Designing a minibinder for an archaeal tRNA CCA-pyrophosphorylase

Target sequence: MIEVTLITGRTIGQGITIDEKCEEEYVKEVAICELNVKDMEKLGIEDGDVIRVSTQEGEVFVFAKASENVGKGTAFMPLGVWVNAIIPKGTDSTGMPTFKGIRARVEPAKGEEVLSAEKLIGRIINED

Starting binder: QEITIEELEKAMSDDEEARKVFERMKEEYPNAKHKLKIMERIMNKVKGKKPEKAFFLLLGLFQ

Predicted starting complex, target first:
Amino acid sequence: MIEVTLITGRTIGQGITIDEKCEEEYVKEVAICELNVKDMEKLGIEDGDVIRVSTQEGEVFVFAKASENVGKGTAFMPLGVWVNAIIPKGTDSTGMPTFKGIRARVEPAKGEEVLSAEKLIGRIINED
Amino acid sequence: QEITIEELEKAMSDDEEARKVFERMKEEYPNAKHKLKIMERIMNKVKGKKPEKAFFLLLGLFQ
Repeated sequence: MIEVTLITGRTIGQGITIDEKCEEEYVKEVAICELNVKDMEKLGIEDGDVIRVSTQEGEVFVFAKASENVGKGTAFMPLGVWVNAIIPKGTDSTGMPTFKGIRARVEPAKGEEVLSAEKLIGRIINED
Repeated sequence: QEITIEELEKAMSDDEEARKVFERMKEEYPNAKHKLKIMERIMNKVKGKKPEKAFFLLLGLFQ
């Protein structure tokens, strides 16, 4: 387990083409968490491994992705359904990548499922 | 981007308000037909439970 500062923003893969993709491709592009390679080595994870990202708001399972543009102790998640499951409502909801970042925990979660947007939202709303 | 939290909360519990919200979203996001269908299914499943949280999660589809 590592603690990180979680930031979010719009990605190139989310552009106009995401509306034309099937739900499975949408999950692969948006249900990700970008990490520094050294932090991934500490966790013992590789690209495409399922990880748990958790905050005071909740937890979510997403795919890990190595990124040279993410510093050690930082995690980046695309704007979308998965990051919205774990960030406060007062964070910029208009899609602008300007919120300050929040403390999060990241840990391996091999064997867990990355849910579709519909399943994730339904679980969060109906389980509470 | 001008749809308010209050408007979507009303849409979660009122068919006429849901129609108004969908029509506005279709005009603002003309290429989002797939996402709008997913949003409609989710709204029906949650039946107005936790409307503020449901709204926040649903906004993720359009980001």

All structures and changes in binding described here are computed predictions, and none has been checked by measurement.

1. Q: The starting binder, our baseline, has no reliably modelled position on the target, so its contacts are unknown. Is binding predicted to survive changing phenylalanine 56 to isoleucine, in the binder's fourth helix? A: Yes, about intact. The variant's position is also uncertain, and the baseline stays.

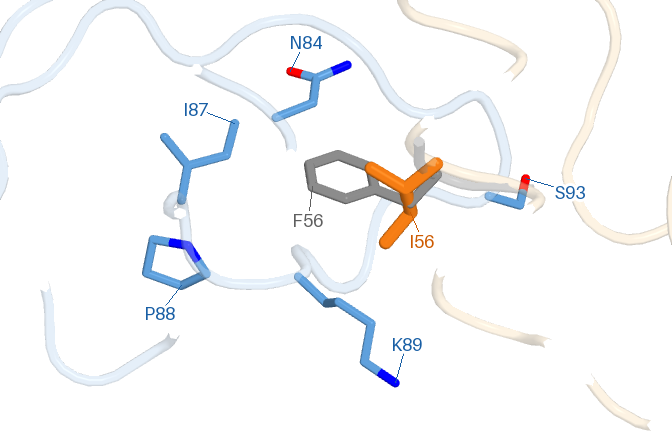
Phenylalanine 56 to isoleucine near target Asn84, Ile87, Pro88 and Lys89, with the old side chain gray, the new one orange and target residues blue. In every panel, a dashed line is a polar contact in that particular model; the text goes by what most predictions agree on, which may be fewer bonds.

2. Q: How should phenylalanine 56 to methionine affect complex formation? A: It is predicted to have little effect. Met56 lies against target Ile87, Pro88 and Lys89, and its backbone hydrogen-bonds to Asn84, but these contacts bring no clear advantage. Phe56 remains.

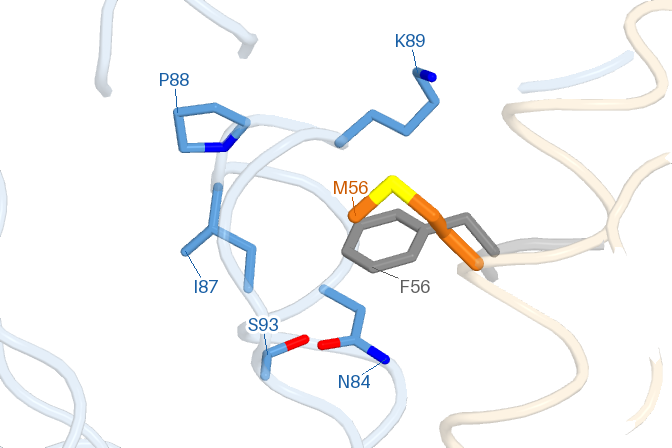
Phenylalanine 56 to methionine, with target Asn84, Ile87, Pro88 and Lys89.

3. Q: In the same helix, how does leucine 58 to aspartate look for binding? A: Poor; predicted binding deteriorates, and Leu58 stays. No dependable pose emerges, but a charge may be unwelcome where a hydrophobic side chain was.

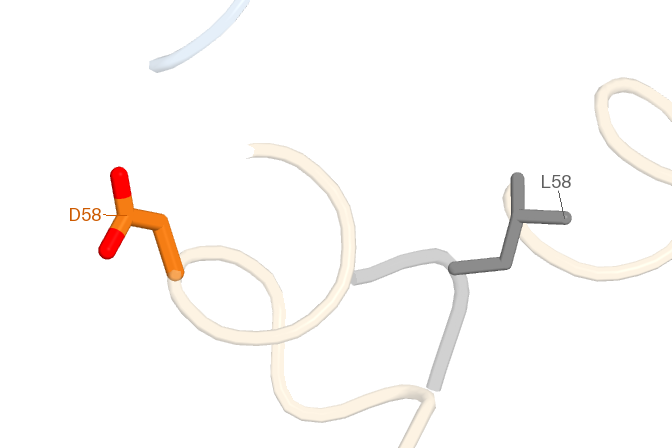
Leucine 58 to aspartate, with the old binder laid onto the new pose and no target residue near enough to draw.

4. Q: What verdict would you give its neighbour's substitution, leucine 59 to arginine? A: Neutral; computed binding is flat. Arg59 makes no consistent contact with the target, which may explain why the charge is tolerated. The baseline stands.

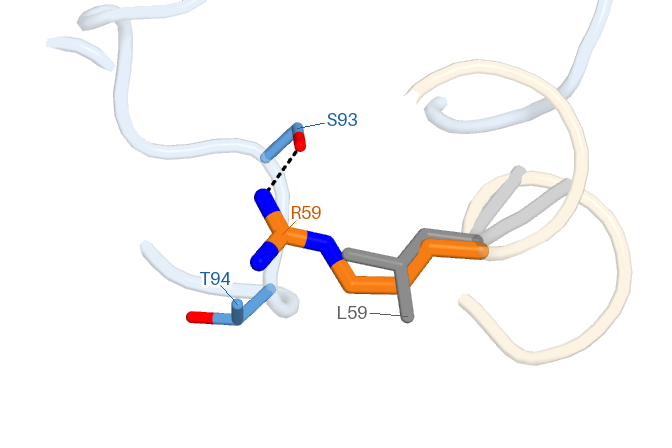
Leucine 59 to arginine, with target Ser93 and Thr94.

5. Q: Does modelled binding hold up after leucine 61 to tyrosine, late in the fourth helix? A: Yes, essentially unchanged. The ring rests on target Val81 and Ala117, a hydrophobic patch that seems to accept it without rewarding it. Leu61 is retained.

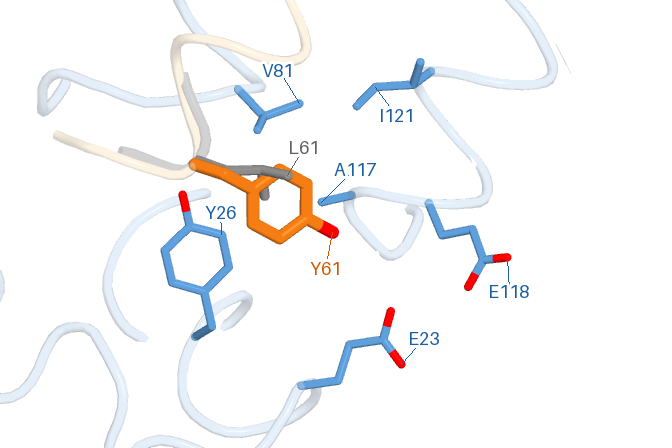
Leucine 61 to tyrosine, with target Tyr26, Val81, Ala117 and Ile121.

6. Q: Predict the effect of leucine 58 to serine on complex formation. A: Complex formation is predicted to be disfavoured, so Leu58 stays. The pose is unresolved, but serine is uncharged and also loses ground, suggesting that this position needs hydrophobic bulk.

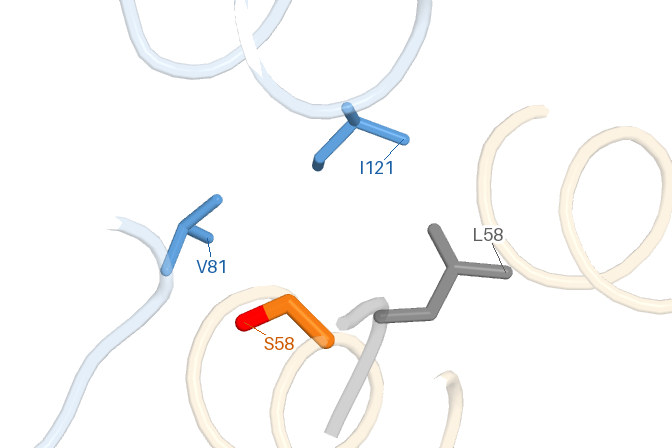
Leucine 58 to serine, with target Val81 and Ile121.

7. Q: How does leucine 61 to phenylalanine look? A: Unremarkable, with predicted binding unchanged and no trustworthy pose. Neither aromatic ring improves on leucine, and the baseline stands.

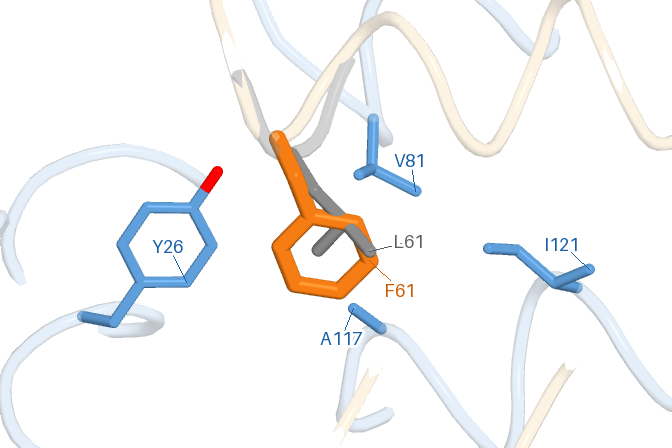
Leucine 61 to phenylalanine, with target Tyr26, Val81, Ala117 and Ile121.

8. Q: What is your verdict on arginine 41 to glutamate, a charge reversal in the binder's third helix? A: Neutral; expected binding is level, and Arg41 remains. With neither design placed reliably, this says little about the charge preferred here.

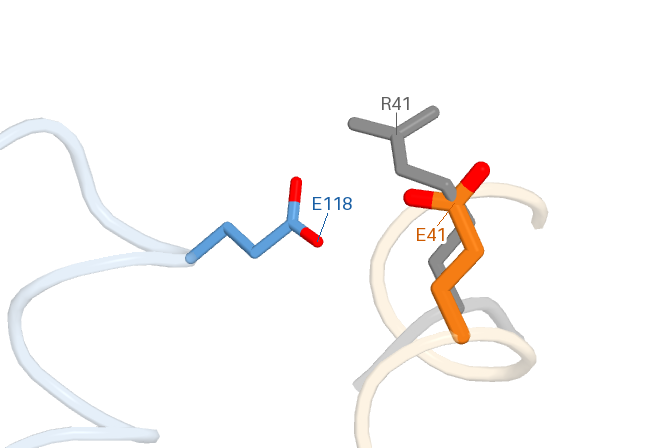
Arginine 41 to glutamate, with target Glu118.

9. Q: Does binding survive phenylalanine 62 to glutamine, at the end of the fourth helix? A: No, it is predicted to weaken, and Phe62 stays. There are no reliable contacts to explain the loss.

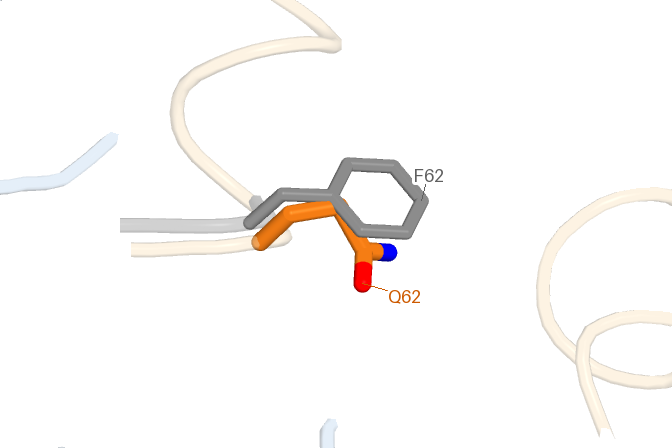
Phenylalanine 62 to glutamine, with no target residue near enough to draw.

10. Q: What should glycine 60 to isoleucine, in the same helix, do to complex formation? A: It is predicted to hinder it, so Gly60 stays. The pose remains uncertain, though a branched side chain might need room that is unavailable.

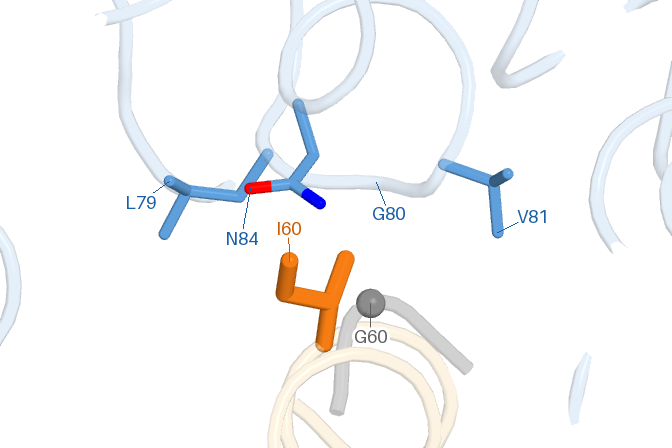
Glycine 60 to isoleucine, with target Leu79, Gly80, Val81 and Asn84.

11. Q: How does lysine 53 to arginine, early in the fourth helix, look for binding? A: Very promising: predicted binding improves greatly, and this variant becomes the baseline. Arg53 hydrogen-bonds to the backbone of target Ala85 and lies against Ile124. Both residues are positive, so the gain probably comes from arginine's reach and its flat, hydrogen-bonding guanidinium group.

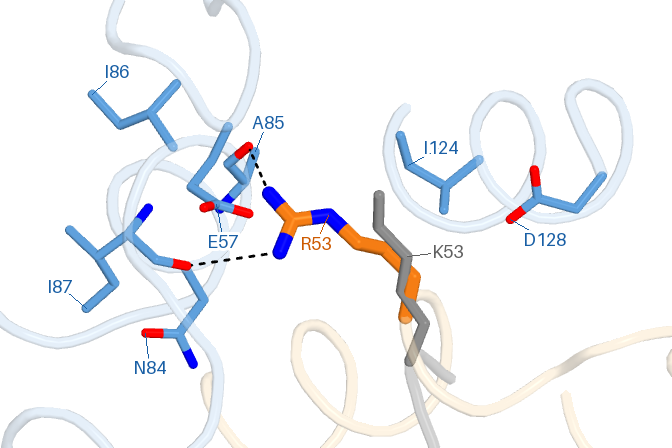
Lysine 53 to arginine, with target Asn84, Ala85, Ile124 and Asp128.

12. Q: Binder Gly60 now just grazes target Tyr26, Gly80, Val81 and Asn84. What verdict would you give glycine 60 to methionine? A: Strongly unfavourable; computed binding falls sharply, and the binder loses its defined position. As with isoleucine, a side chain probably keeps the helix from sitting close to the target. Gly60 is kept.

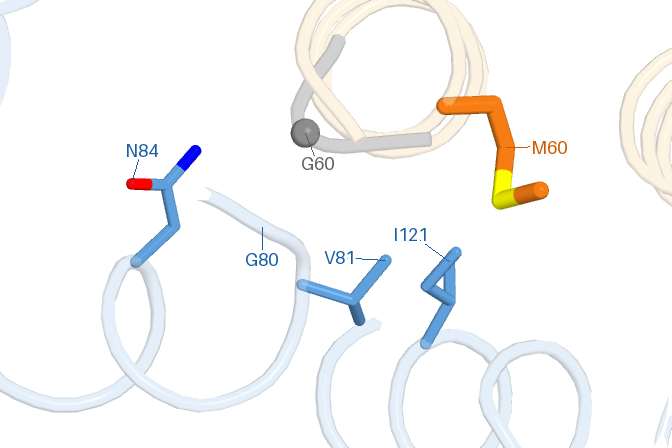
Glycine 60 to methionine, with the variant laid onto the earlier design's pose beside target Gly80, Val81, Asn84 and Ile121.

13. Q: Val46, in the binder's third helix, rests on target Ile125. Does binding survive valine 46 to alanine? A: Yes, and it is predicted to improve, making this the baseline. Ala46 only brushes Ile125, while target Ile124 gains contact with binder Ala54 and loses it with Leu57. The smaller side chain may let the helices settle more comfortably.

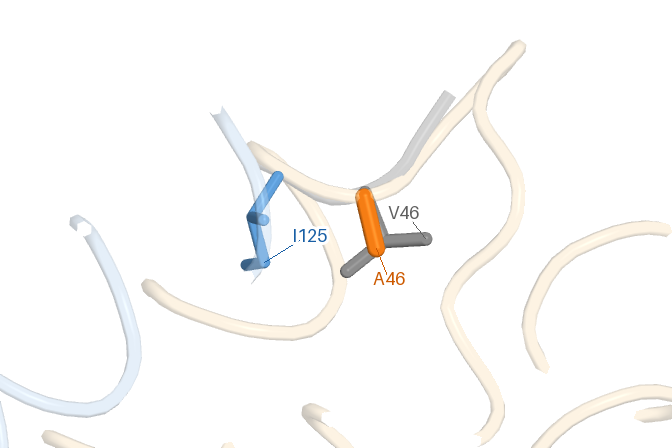
Valine 46 to alanine, with target Ile125.

14. Q: His34, in the binder's third helix, makes only glancing contact with target Asp19 and Lys21. Predict the effect of histidine 34 to tryptophan. A: Complex formation is predicted to be favoured, and Trp34 joins the baseline. It hydrogen-bonds to the backbone of target Ile18 and Asp19 and packs against Cys22, Glu23 and Tyr26. Binder Asn31 gains a hydrogen bond to target Glu20, and binder Ile38 meets Glu23, although binder Gln63 leaves Leu79. The larger ring probably fills space that histidine could not.

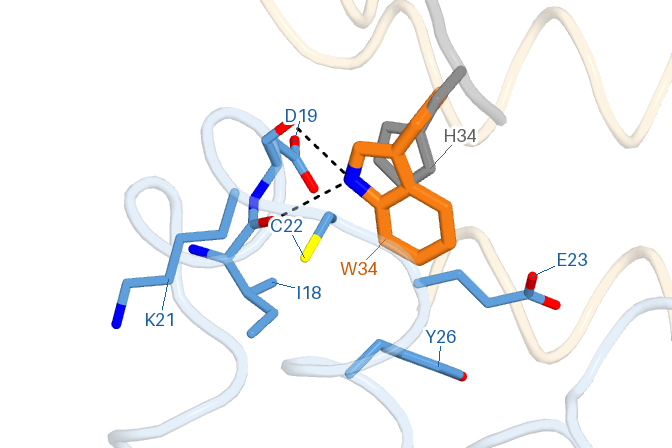
Histidine 34 to tryptophan, with target Ile18, Asp19, Cys22, Glu23 and Tyr26.

15. Q: Ala54, in the binder's fourth helix, sits against target Ile124 and Ile125. How does alanine 54 to valine look? A: Poor; modelled binding deteriorates, and Ala54 stays. Val54 keeps only Ile125. Binder Lys50 gains backbone hydrogen bonds to both isoleucines, but binder Leu57 loses target Val81 and Leu120, and Leu58 loses Ile121. The added bulk seems to lever the helix off its hydrophobic footing.

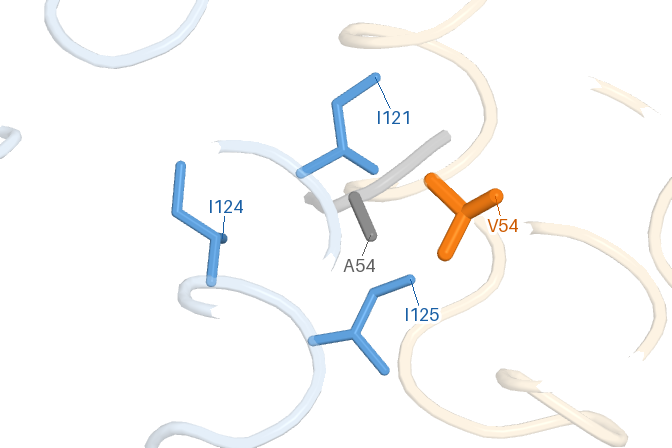
Alanine 54 to valine, with target Ile121, Ile124 and Ile125.

16. Q: Lys45, in the binder's third helix, scarcely reaches target Ile125. What is your verdict on lysine 45 to arginine? A: Neutral; predicted binding is flat, and Lys45 remains. Arg45 touches target Gly122 and hydrogen-bonds to its backbone, but that bond may merely replace one to water.

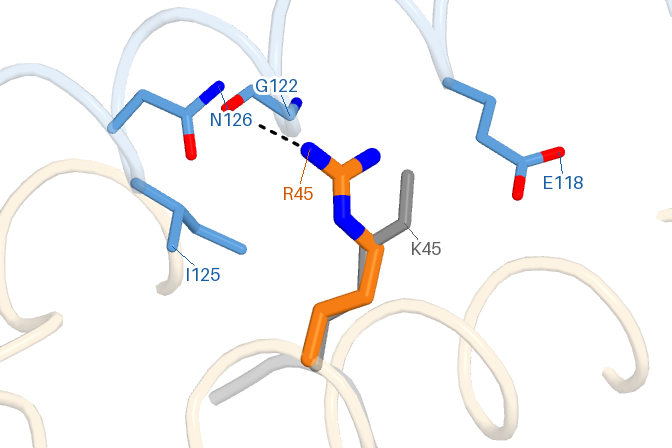
Lysine 45 to arginine, with target Gly122 and Ile125.

17. Q: Binder Arg53 hydrogen-bonds to the backbone of target Ala85, lies against Ile124 and forms a salt bridge with Glu127. Does binding survive arginine 53 to tryptophan? A: No, it is predicted to weaken greatly, and Arg53 stays. Trp53 instead leans on target Lys89, Ile125 and Asp128. Binder Leu57 regains Ile124, but Asn31 loses its bond to target Glu20. Packing by the ring apparently cannot replace arginine's polar anchoring.

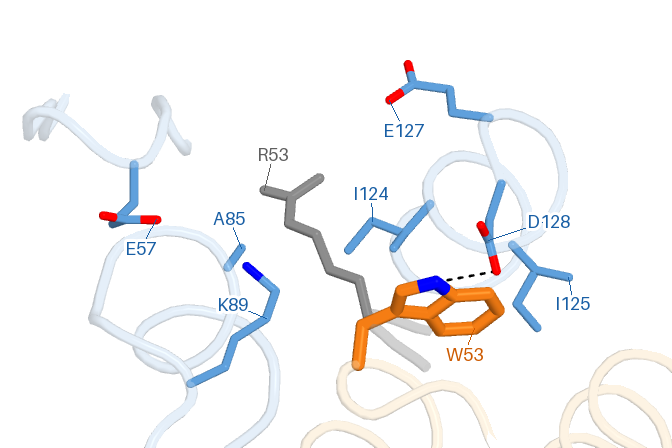
Arginine 53 to tryptophan, with target Ala85, Lys89, Ile124, Ile125, Glu127 and Asp128.

18. Q: Binder Ala46 lightly touches target Ile125. What should alanine 46 to leucine do to complex formation? A: It is predicted to be strongly disfavoured, and Ala46 stays. Leu46 presses on Ile125, target Ile124 trades binder Ala54 for Leu57, and binder Trp34 loses its hydrogen bond to Ile18. Alanine outperforms both valine and leucine, suggesting that bulk here shifts the whole binder.

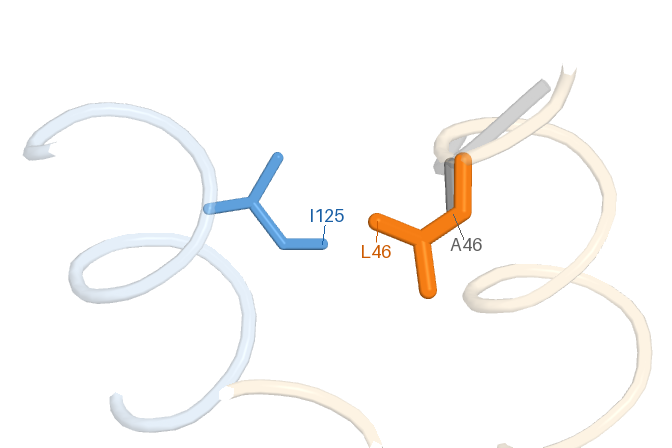
Alanine 46 to leucine, with target Ile125.

The best design is variant 14, carrying lysine 53 to arginine, valine 46 to alanine and histidine 34 to tryptophan. It is predicted to bind far better than the starting binder, with a confidently modelled interface.

Final binder: QEITIEELEKAMSDDEEARKVFERMKEEYPNAKWKLKIMERIMNKAKGKKPERAFFLLLGLFQ

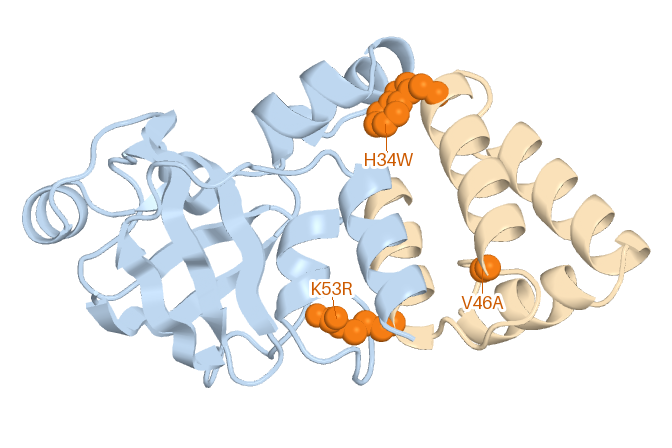
The final complex, with the target pale blue, the binder pale orange and side chains that differ from the start as orange spheres.

The predictions favour a hydrophobic centre flanked by two anchors. Binder Ile42, Leu57, Leu58 and Leu61 together cover target Tyr26, Val81, Leu120, Ile121 and Ile125, while Phe56 rests on the loop from Ile87 to Lys89. One anchor is arginine at binder position 53, reaching the target's Ala85 backbone and Glu127. The other is tryptophan at 34, combining backbone hydrogen bonds with packing around target Cys22 and Tyr26. Binder Lys35, Arg41 and Glu52 add salt bridges to target Asp19, Glu118 and Lys89, respectively, though their value is unestablished.

The predictions also favour keeping close approaches small, with alanine at binder positions 46 and 54 and glycine at 60. They argue against bulk at those sites, lysine or tryptophan at 53, and polar residues at 58 or 62, although the evidence for those last two positions comes from designs with uncertain poses.